The starting design is a nanobody that lies across a largely helical face of its target, the co-chaperone DjlA N-terminal domain-containing protein from Pseudoalteromonas. Structure-based predictions, rather than experiments, supply every pose and binding effect described here. Residues are numbered sequentially along each chain, not by an antibody scheme.

Target: MKFEQLLNHLDSGTCVDQLQTESVVDLAVLLMSIDGEVCEKELTVLNQWIEKLCWNSEIEAGLYISNMITHCRDVIAKGDIEHFIHHRMKHIVDAPIKELAYKLTTQLAKADGIVTESESSALKVIEAEL

Starting design: QVQLQESGGGLVQPGGSLRLSCAASGDRLIIYGAGWYRQAPGHQRELVAVKISEDTEHYTESVKGRFTISRDNARKMVYLQMNSLKPEDTAVYYCNAEVLKSSGNYVTIRNYWGQGTQVTVSS

Here is the predicted structure of the unmutated complex.
């Protein structure tokens, strides 16, 4: 399935289960945080994607994201980036949703126009698990 | 609306200590980044300390080893412990914080400044 076909599928109201949705969001937050600072442009991109996803949890997505931002800062500081990526990619069992994870993280890495080496390395880890 | 309020400033003798506090008020907020700045009369506002992560801080050279920045997200507080104070530390001290604020499915990040608290180091 091409990425545009996935987007059209999501826009038609088809829901992704919550574990896969959280795993995609977790990877997105990691990429936003990897170069040290979360910025408003990256949050805007993520917020737009959350509107397309069927968030279905007792915890509001905004609160979840805020807490994951602080968690990912710790993951990065401890050097656990590859383990985190592997763990979250393992929870994404549908191939189109793995592609979504890769496309969203790529979009976030490009939000400021320059993909850093740290971002490129993380994206390669995600790509290897597609 | 997020607001920052500093406290703990005052008059102290050289060699003394003060602990500055900065309280963030508002609903559903997390302090993401935090820093302390100071401005003496006739000078530009300068960075004193910034808390980058739980394990990473940066301090301007003149305060290294004497000042410690810390943060308590549960209480929405930022602190500056100031030890071995010198007359050249006399300034108005300002809290700056990057604050994550959530509302439903949305998260925003904004910088806020406090009103300032006076620190005077004089015999």
């Amino acid at each position: 399935m091409k990425f545009e076909q996935l987007l059209n599928h999501l826009d038609s109201g088809t829901c992704v289960d919550q574990l896969q949705t959280e795993s995609v969001v977790d990877l997105a937050v990691l990429l936003m945080s990897i170069d040290g600072e979360v910025c408003e442009k990256e949050l805007t991109v993520l917020n737009q994607w959350i509107e397309k996803l069927c968030w279905n949890s007792e915890i509001e997505a905004g609160l979840y994201i805020s807490n994951m931002i602080t968690h990912c800062r710790d993951v990065i500081a401890k050097g656990d980036i590859e383990h985190f990526i592997h763990h979250r990619m393992k929870h994404i069992v549908d191939a189109p949703i793995k592609e979504l994870a890769y496309k969203l993280t790529t979009q976030l890495a490009k939000a400021d126009g320059i993909v850093t080496e740290s971002e490129s390395s993380a994206l390669k880890v995600i790509e290897a698990e597609l | 609306q997020v607001q920052l309020q500093e406290s703990g400033g005052g008059l102290v003798q050289p060699g003394g200590s003060l602990r500055l506090s900065c309280a963030a008020s508002g609903d559903r907020l997390i302090i993401y980044g935090a820093g302390w700045y100071r401005q003496a009369p006739g000078h530009q506002r300068e960075l004193v300390a910034v808390k980058i992560s739980e394990d990473t801080e940066h301090y301007t050279e003149s305060v290294k080893g004497r000042f410690t920045i810390s943060r308590d997200n549960a209480r929405k507080m930022v602190y500056l412990q100031m030890n071995s104070l010198k007359p050249e530390d006399t300034a108005v001290y300002y809290c700056n914080a990057e604050v994550l604020k959530s509302s439903g499915n949305y998260v925003t990040i904004r910088n806020y400044w406090g009103q300032g608290t006076q620190v005077t180091v004089s015999s």

The binder's CDR3 loop makes most of the contacts. Its Val107 rests against target Leu43, Gly62 and Ile65, its Gly104 forms a backbone hydrogen bond with target Gly62, and its Arg110 pairs with target Glu40. CDR1 and CDR2 both reach target Arg73.

The first design makes two changes in CDR1, Tyr32Gly + Gly33Gln. Tyr32 lies against target Val38, Ile69 and Arg73, hydrogen-bonding to the arginine, while Gly33 has no steady partner. With both changes, binding is predicted to improve, and this becomes the working design. Gly32 only grazes target Thr70, but Gln33 meets Arg73, which gains a salt bridge to binder Glu98. Removing the ring may free the arginine to reach that acid.

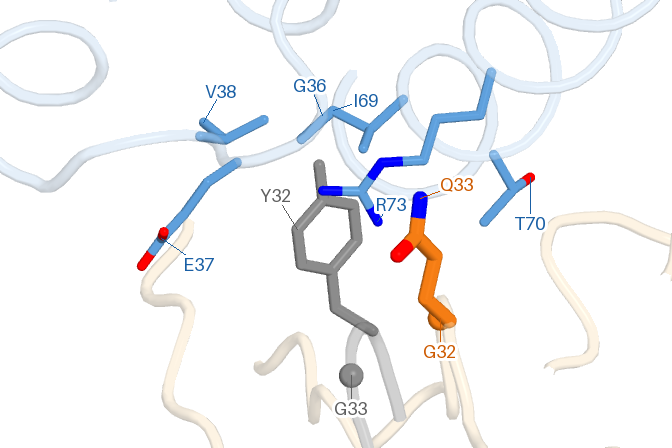
Tyr32Gly + Gly33Gln near target Val38, Ile69, Thr70 and Arg73, with old side chains gray, new ones orange and target residues blue. The close-ups each come from a single predicted structure, whose polar contacts are dashed; the text goes by what most predictions agree on, which may be fewer bonds.

Gln33His + Gly104Thr alters the new contact with target Arg73 and the CDR3 glycine bonded to target Gly62. The pair is neutral for predicted binding and is not kept. His33 hydrogen-bonds to Arg73, and Thr104 retains the backbone bond while adding one to target Ala61. Binder Asn105 loses its packing against Ala61, perhaps offsetting these gains.

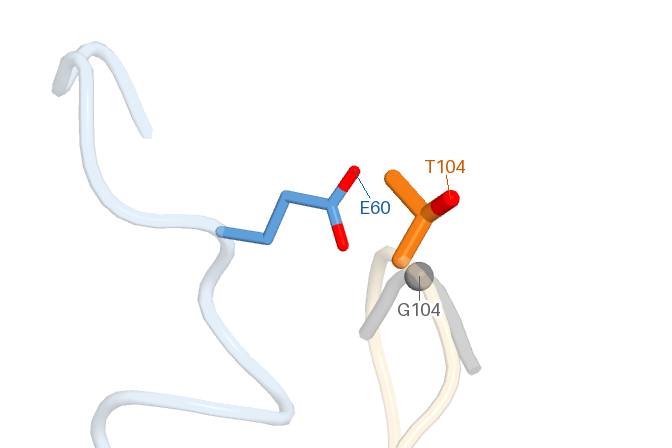
Gly104Thr beside target Glu60.

Ile30Leu + Ser53Tyr + Val107Ser + Ile109His spans all three loops. Ile30 brushes target Leu63, Ser66 and Asn67, Ser53 hydrogen-bonds to target Asp74, and Val107 and Ile109 flank target Leu43. The changes yield a far looser predicted binder and are discarded. No reliable pose emerges. Placing two polar side chains on a hydrophobic patch is a plausible cause, though no change is tested alone.

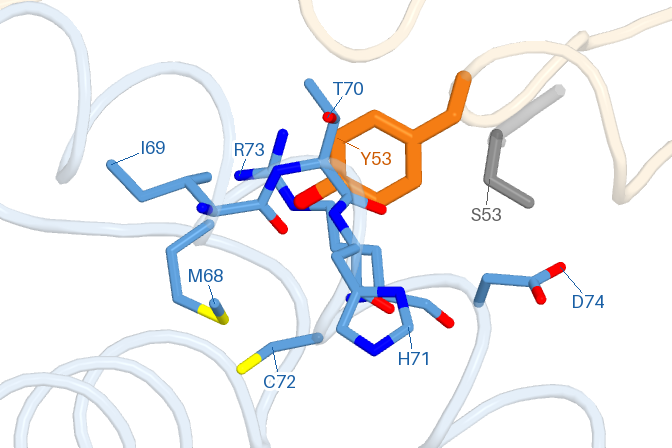
Ser53Tyr, overlaid on the earlier pose, near target Thr70, Arg73 and Asp74.

Asp55Glu + Ile109Leu is conservative. CDR2's Asp55 forms a salt bridge with target Lys78 close to target Asp74, and Ile109 touches target Val38 and Leu43. The modelled interface is about as good as before, so the working design stays. Glu55 preserves the bridge and Leu109 keeps Val38, though not Leu43. Similar chemistry appears to serve similarly at both sites.

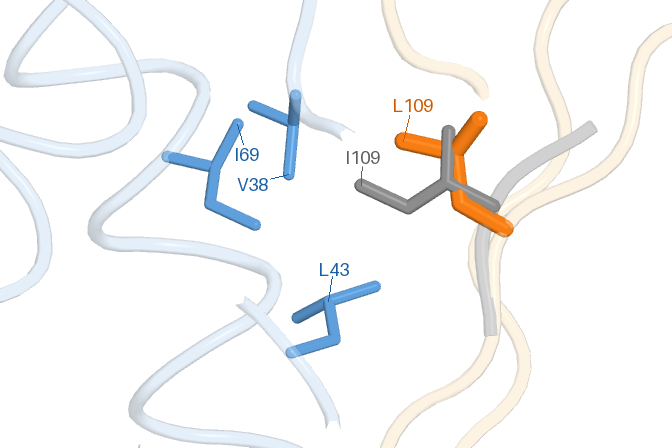
Ile109Leu among target Val38, Leu43 and Ile69.

In Glu54Ser + Tyr106Trp, the CDR2 glutamate has no lasting contact, whereas the CDR3 tyrosine leans on target Asn47 and hydrogen-bonds to target Glu51. The predicted verdict is an improved binder, which is carried forward. Ser54 hydrogen-bonds to target Asp74, and Trp106 stays against Asn47. Either the new bonding or the broader ring could be responsible.

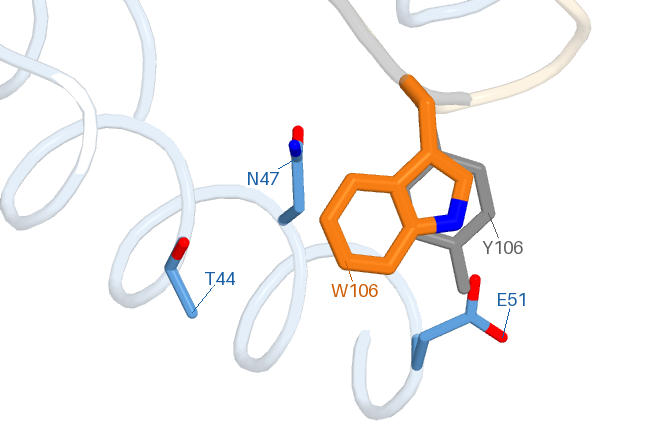
Tyr106Trp alongside target Thr44, Asn47 and Glu51.

Glu98Tyr + Ile109Val replaces the CDR3 acid paired with target Arg73 and shortens the side chain on target Val38 and Leu43. If these changes are introduced, binding is expected to weaken sharply, so neither is kept. The model finds no dependable pose. Tyrosine cannot supply the arginine's countercharge, and valine may cover the hydrophobic patch less well.

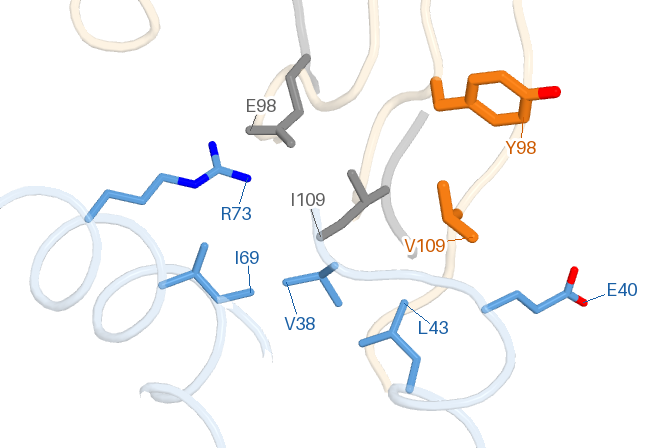
Ile109Val + Glu98Tyr near target Val38, Leu43, Ile69 and Arg73.

The design Gln33Tyr + Ser53Asn + Glu98Gln + Ser102Asn alters both Gln33 and Glu98 at target Arg73, along with serines touching target Asp74 and Gly62. The combination badly hurts predicted binding and is dropped. Its placement on the target is uncertain. Glutamine has glutamate's shape without its charge, which again points to the salt bridge, although three other changes accompany it.

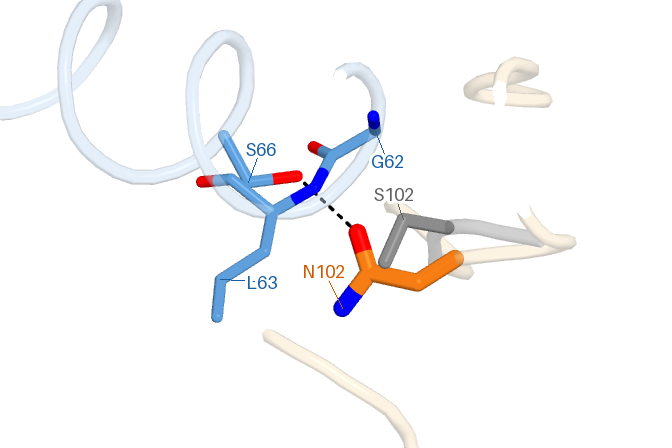
Ser102Asn near target Gly62, Leu63 and Ser66.

Gly104His + Ile109Trp puts rings at two CDR3 sites. Gly104 bonds through its backbone to target Glu60 and Gly62, and Ile109 sits on target Val38 and Leu43. The computed result is a much looser binder, and the working design stands. With no trustworthy pose to inspect, crowding at either site is only a conjecture.

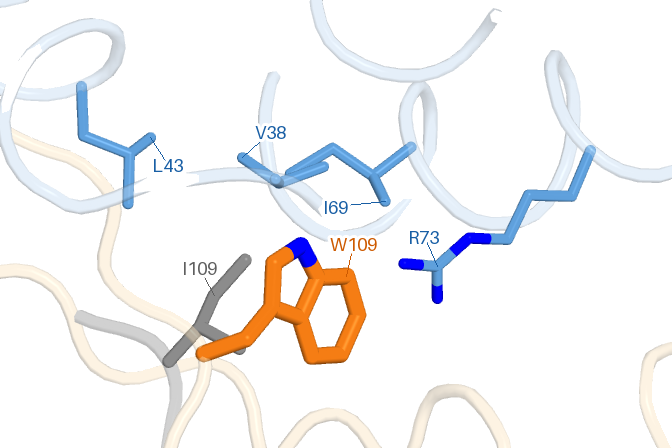
Ile109Trp, overlaid on the earlier pose, near target Val38, Leu43, Ile69 and Arg73.

Arg28Asn + Ser53Asp affects a CDR1 salt bridge to target Glu60 and a CDR2 contact with target Asp74. The predicted interface roughly equals that of the working design, which is retained. Asn28 has no steady partner, and Asp53 lies near Asp74's like charge. The contacts do not explain this tolerance, but the Arg28 bridge seems dispensable.

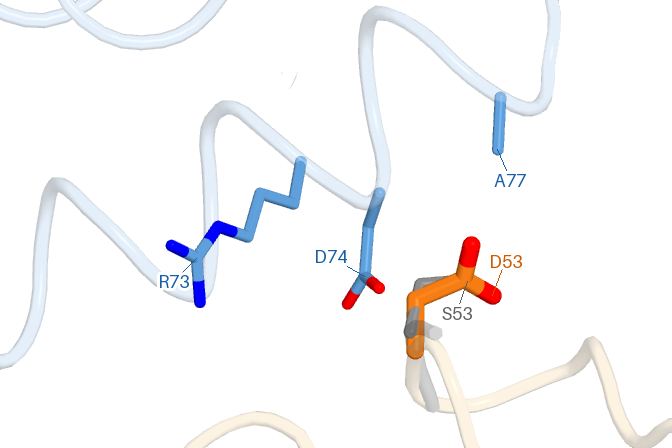
Ser53Asp near target Arg73, Asp74 and Ala77.

Ser54Asp + Ser102Ile replaces one serine hydrogen-bonded to target Asp74 and another resting on target Gly62. The variant is predicted to be an improved binder and becomes the working design. Ile102 extends to target Leu63, plausibly burying more nonpolar surface. Asp54 touches target Thr70 but also approaches Asp74, an unfavorable pairing. Binder Ser53 and Asp55 gain hydrogen bonds to Asp74, so the rearranged CDR2 may compensate.

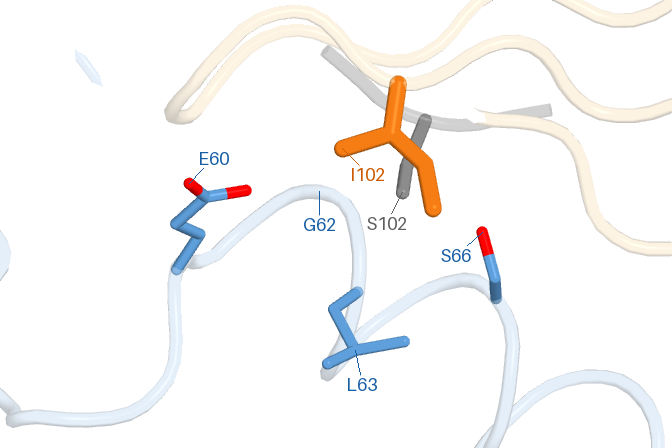
Ser102Ile near target Glu60, Gly62, Leu63 and Ser66.

Asp55Ile + Leu100Phe + Lys101Ile + Ile109Leu makes the binder more hydrophobic. Asp55 contacts target Asp74 and bridges to target Lys78. Leu100 touches target Ser66, Lys101 has no regular partner, and Ile109 meets target Val38, Glu40 and Leu43. With these changes binding is expected to improve, and all four are adopted. Phe100 covers target Ile69 as well as Ser66. Ile55 lies against Asp74 and Lys78, giving up the bridge but also a repulsion. These are the likelier sources of the gain, since Ile101 makes no steady contact and Leu109 keeps only Val38.

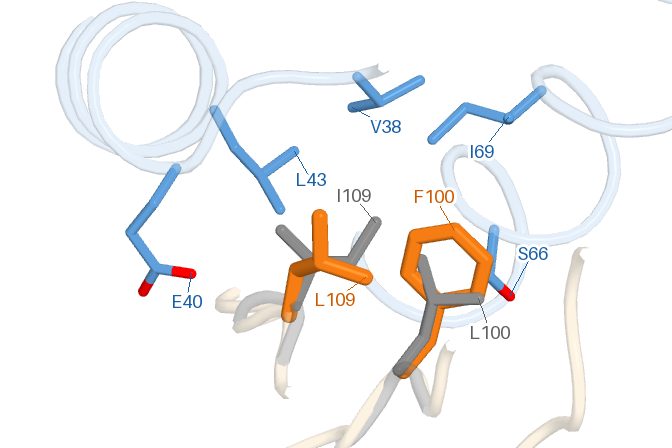
Ile109Leu + Leu100Phe near target Val38, Leu43, Ser66 and Ile69.

Glu98Arg + Phe100Tyr reverses the charge facing target Arg73 and adds a hydroxyl to the ring on target Ser66 and Ile69. The pair greatly hurts predicted binding and is set aside. The binder takes a different pose, with Arg98 at target Glu60 and Tyr100 against target Leu43, Asn47 and Gly62. Repulsion between the two arginines probably disfavors the original arrangement.

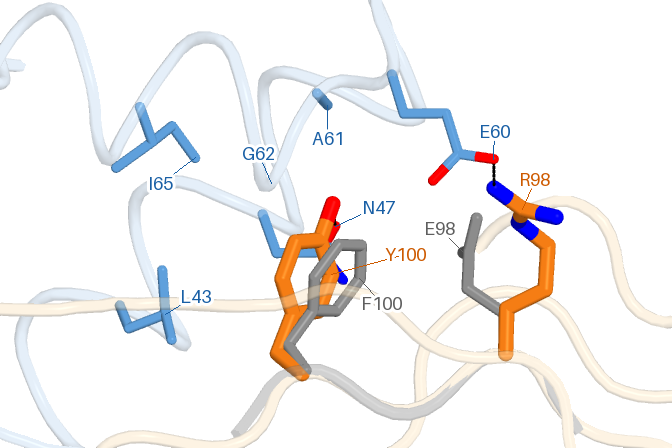
Phe100Tyr + Glu98Arg, with the old binder overlaid on the new pose, near target Leu43, Asn47, Glu60 and Gly62.

Leu109Tyr + Arg110Met alters CDR3 neighbors, one touching target Val38 and the other paired with target Glu40. It yields a looser predicted binder and is not retained. Tyr109 contacts both residues and hydrogen-bonds to the Val38 backbone, while Met110 has no stable partner. The lost salt bridge may contribute, as may the bulkier ring.

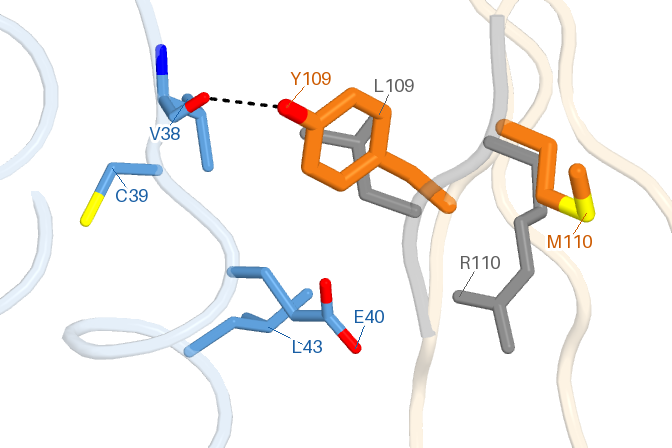
Leu109Tyr + Arg110Met near target Val38, Glu40 and Leu43.

Trp106Tyr + Leu109Tyr leaves that bridge alone. Here Trp106 spans target Asn47, Gln48 and Glu51, and Leu109 touches target Val38. The modelled interface is worse than the working design's, which therefore stays. Tyr106 holds only Glu51, and Tyr109 just skims Val38 and target Leu43. Reduced packing at either position could account for the loss.

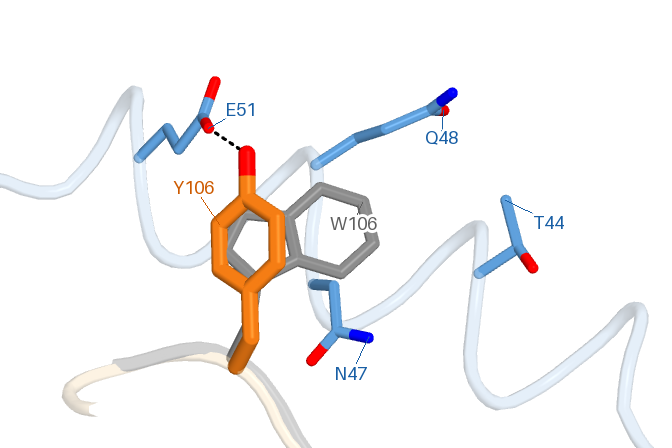
Trp106Tyr alongside target Asn47, Gln48 and Glu51.

Phe100Tyr + Gly104Asp revisits the ring on target Ser66 and Ile69 and the glycine bonded to target Gly62. The predicted verdict is an impaired binder, and the changes are dropped. Tyr100 keeps both contacts, but Asp104 loses the backbone bond and only brushes Gly62 and target Glu60. Since threonine is tolerated at 104, a charge near Glu60 may matter more than simply having a side chain. The new hydroxyl could also carry a cost.

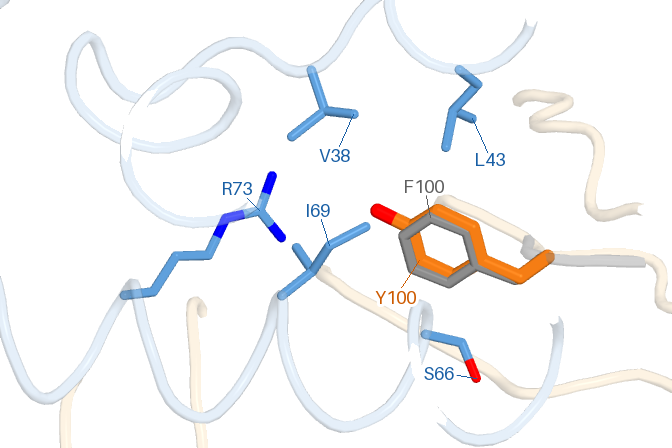
Phe100Tyr near target Leu43, Ser66, Ile69 and Arg73.

The best design is therefore the one completed by Asp55Ile + Leu100Phe + Lys101Ile + Ile109Leu, which also carries Tyr32Gly + Gly33Gln, Tyr106Trp, Ser102Ile and, by way of serine, Glu54Asp. It is predicted to bind far better than the start, with a confidently modelled interface.

Final design: QVQLQESGGGLVQPGGSLRLSCAASGDRLIIGQAGWYRQAPGHQRELVAVKISDITEHYTESVKGRFTISRDNARKMVYLQMNSLKPEDTAVYYCNAEVFIISGNWVTLRNYWGQGTQVTVSS

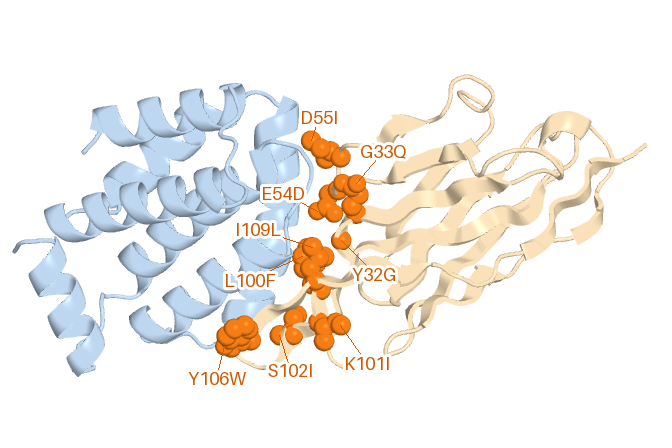
The whole final complex, with the target pale blue, the binder pale orange and side chains that differ from the start as orange spheres.

On this target, the predictions favor an acid at binder position 98 to pair with target Arg73; every design lacking Glu98 fares far worse, though each has other changes too. They favor nonpolar CDR3 side chains along the helices: Phe100 on target Ser66 and Ile69, Ile102 on target Gly62 and Leu63, Val107 on target Leu43 and Ile65, and leucine or isoleucine at 109 on target Val38. Trp106 offers a broad ring to target Asn47, Gln48 and Glu51, and Arg110 a countercharge to target Glu40. Position 104 appears to need a small, uncharged residue that preserves the backbone bond to target Gly62. In CDR2, a hydrogen bond from Ser53 and packing by Ile55 suit target Asp74 and Lys78, although nearby acids are tolerated. The predictions argue against removing or reversing the charge at 98 and, more tentatively, against rings at 109, tyrosine at 100, a polar residue at 107, and histidine or aspartate at 104.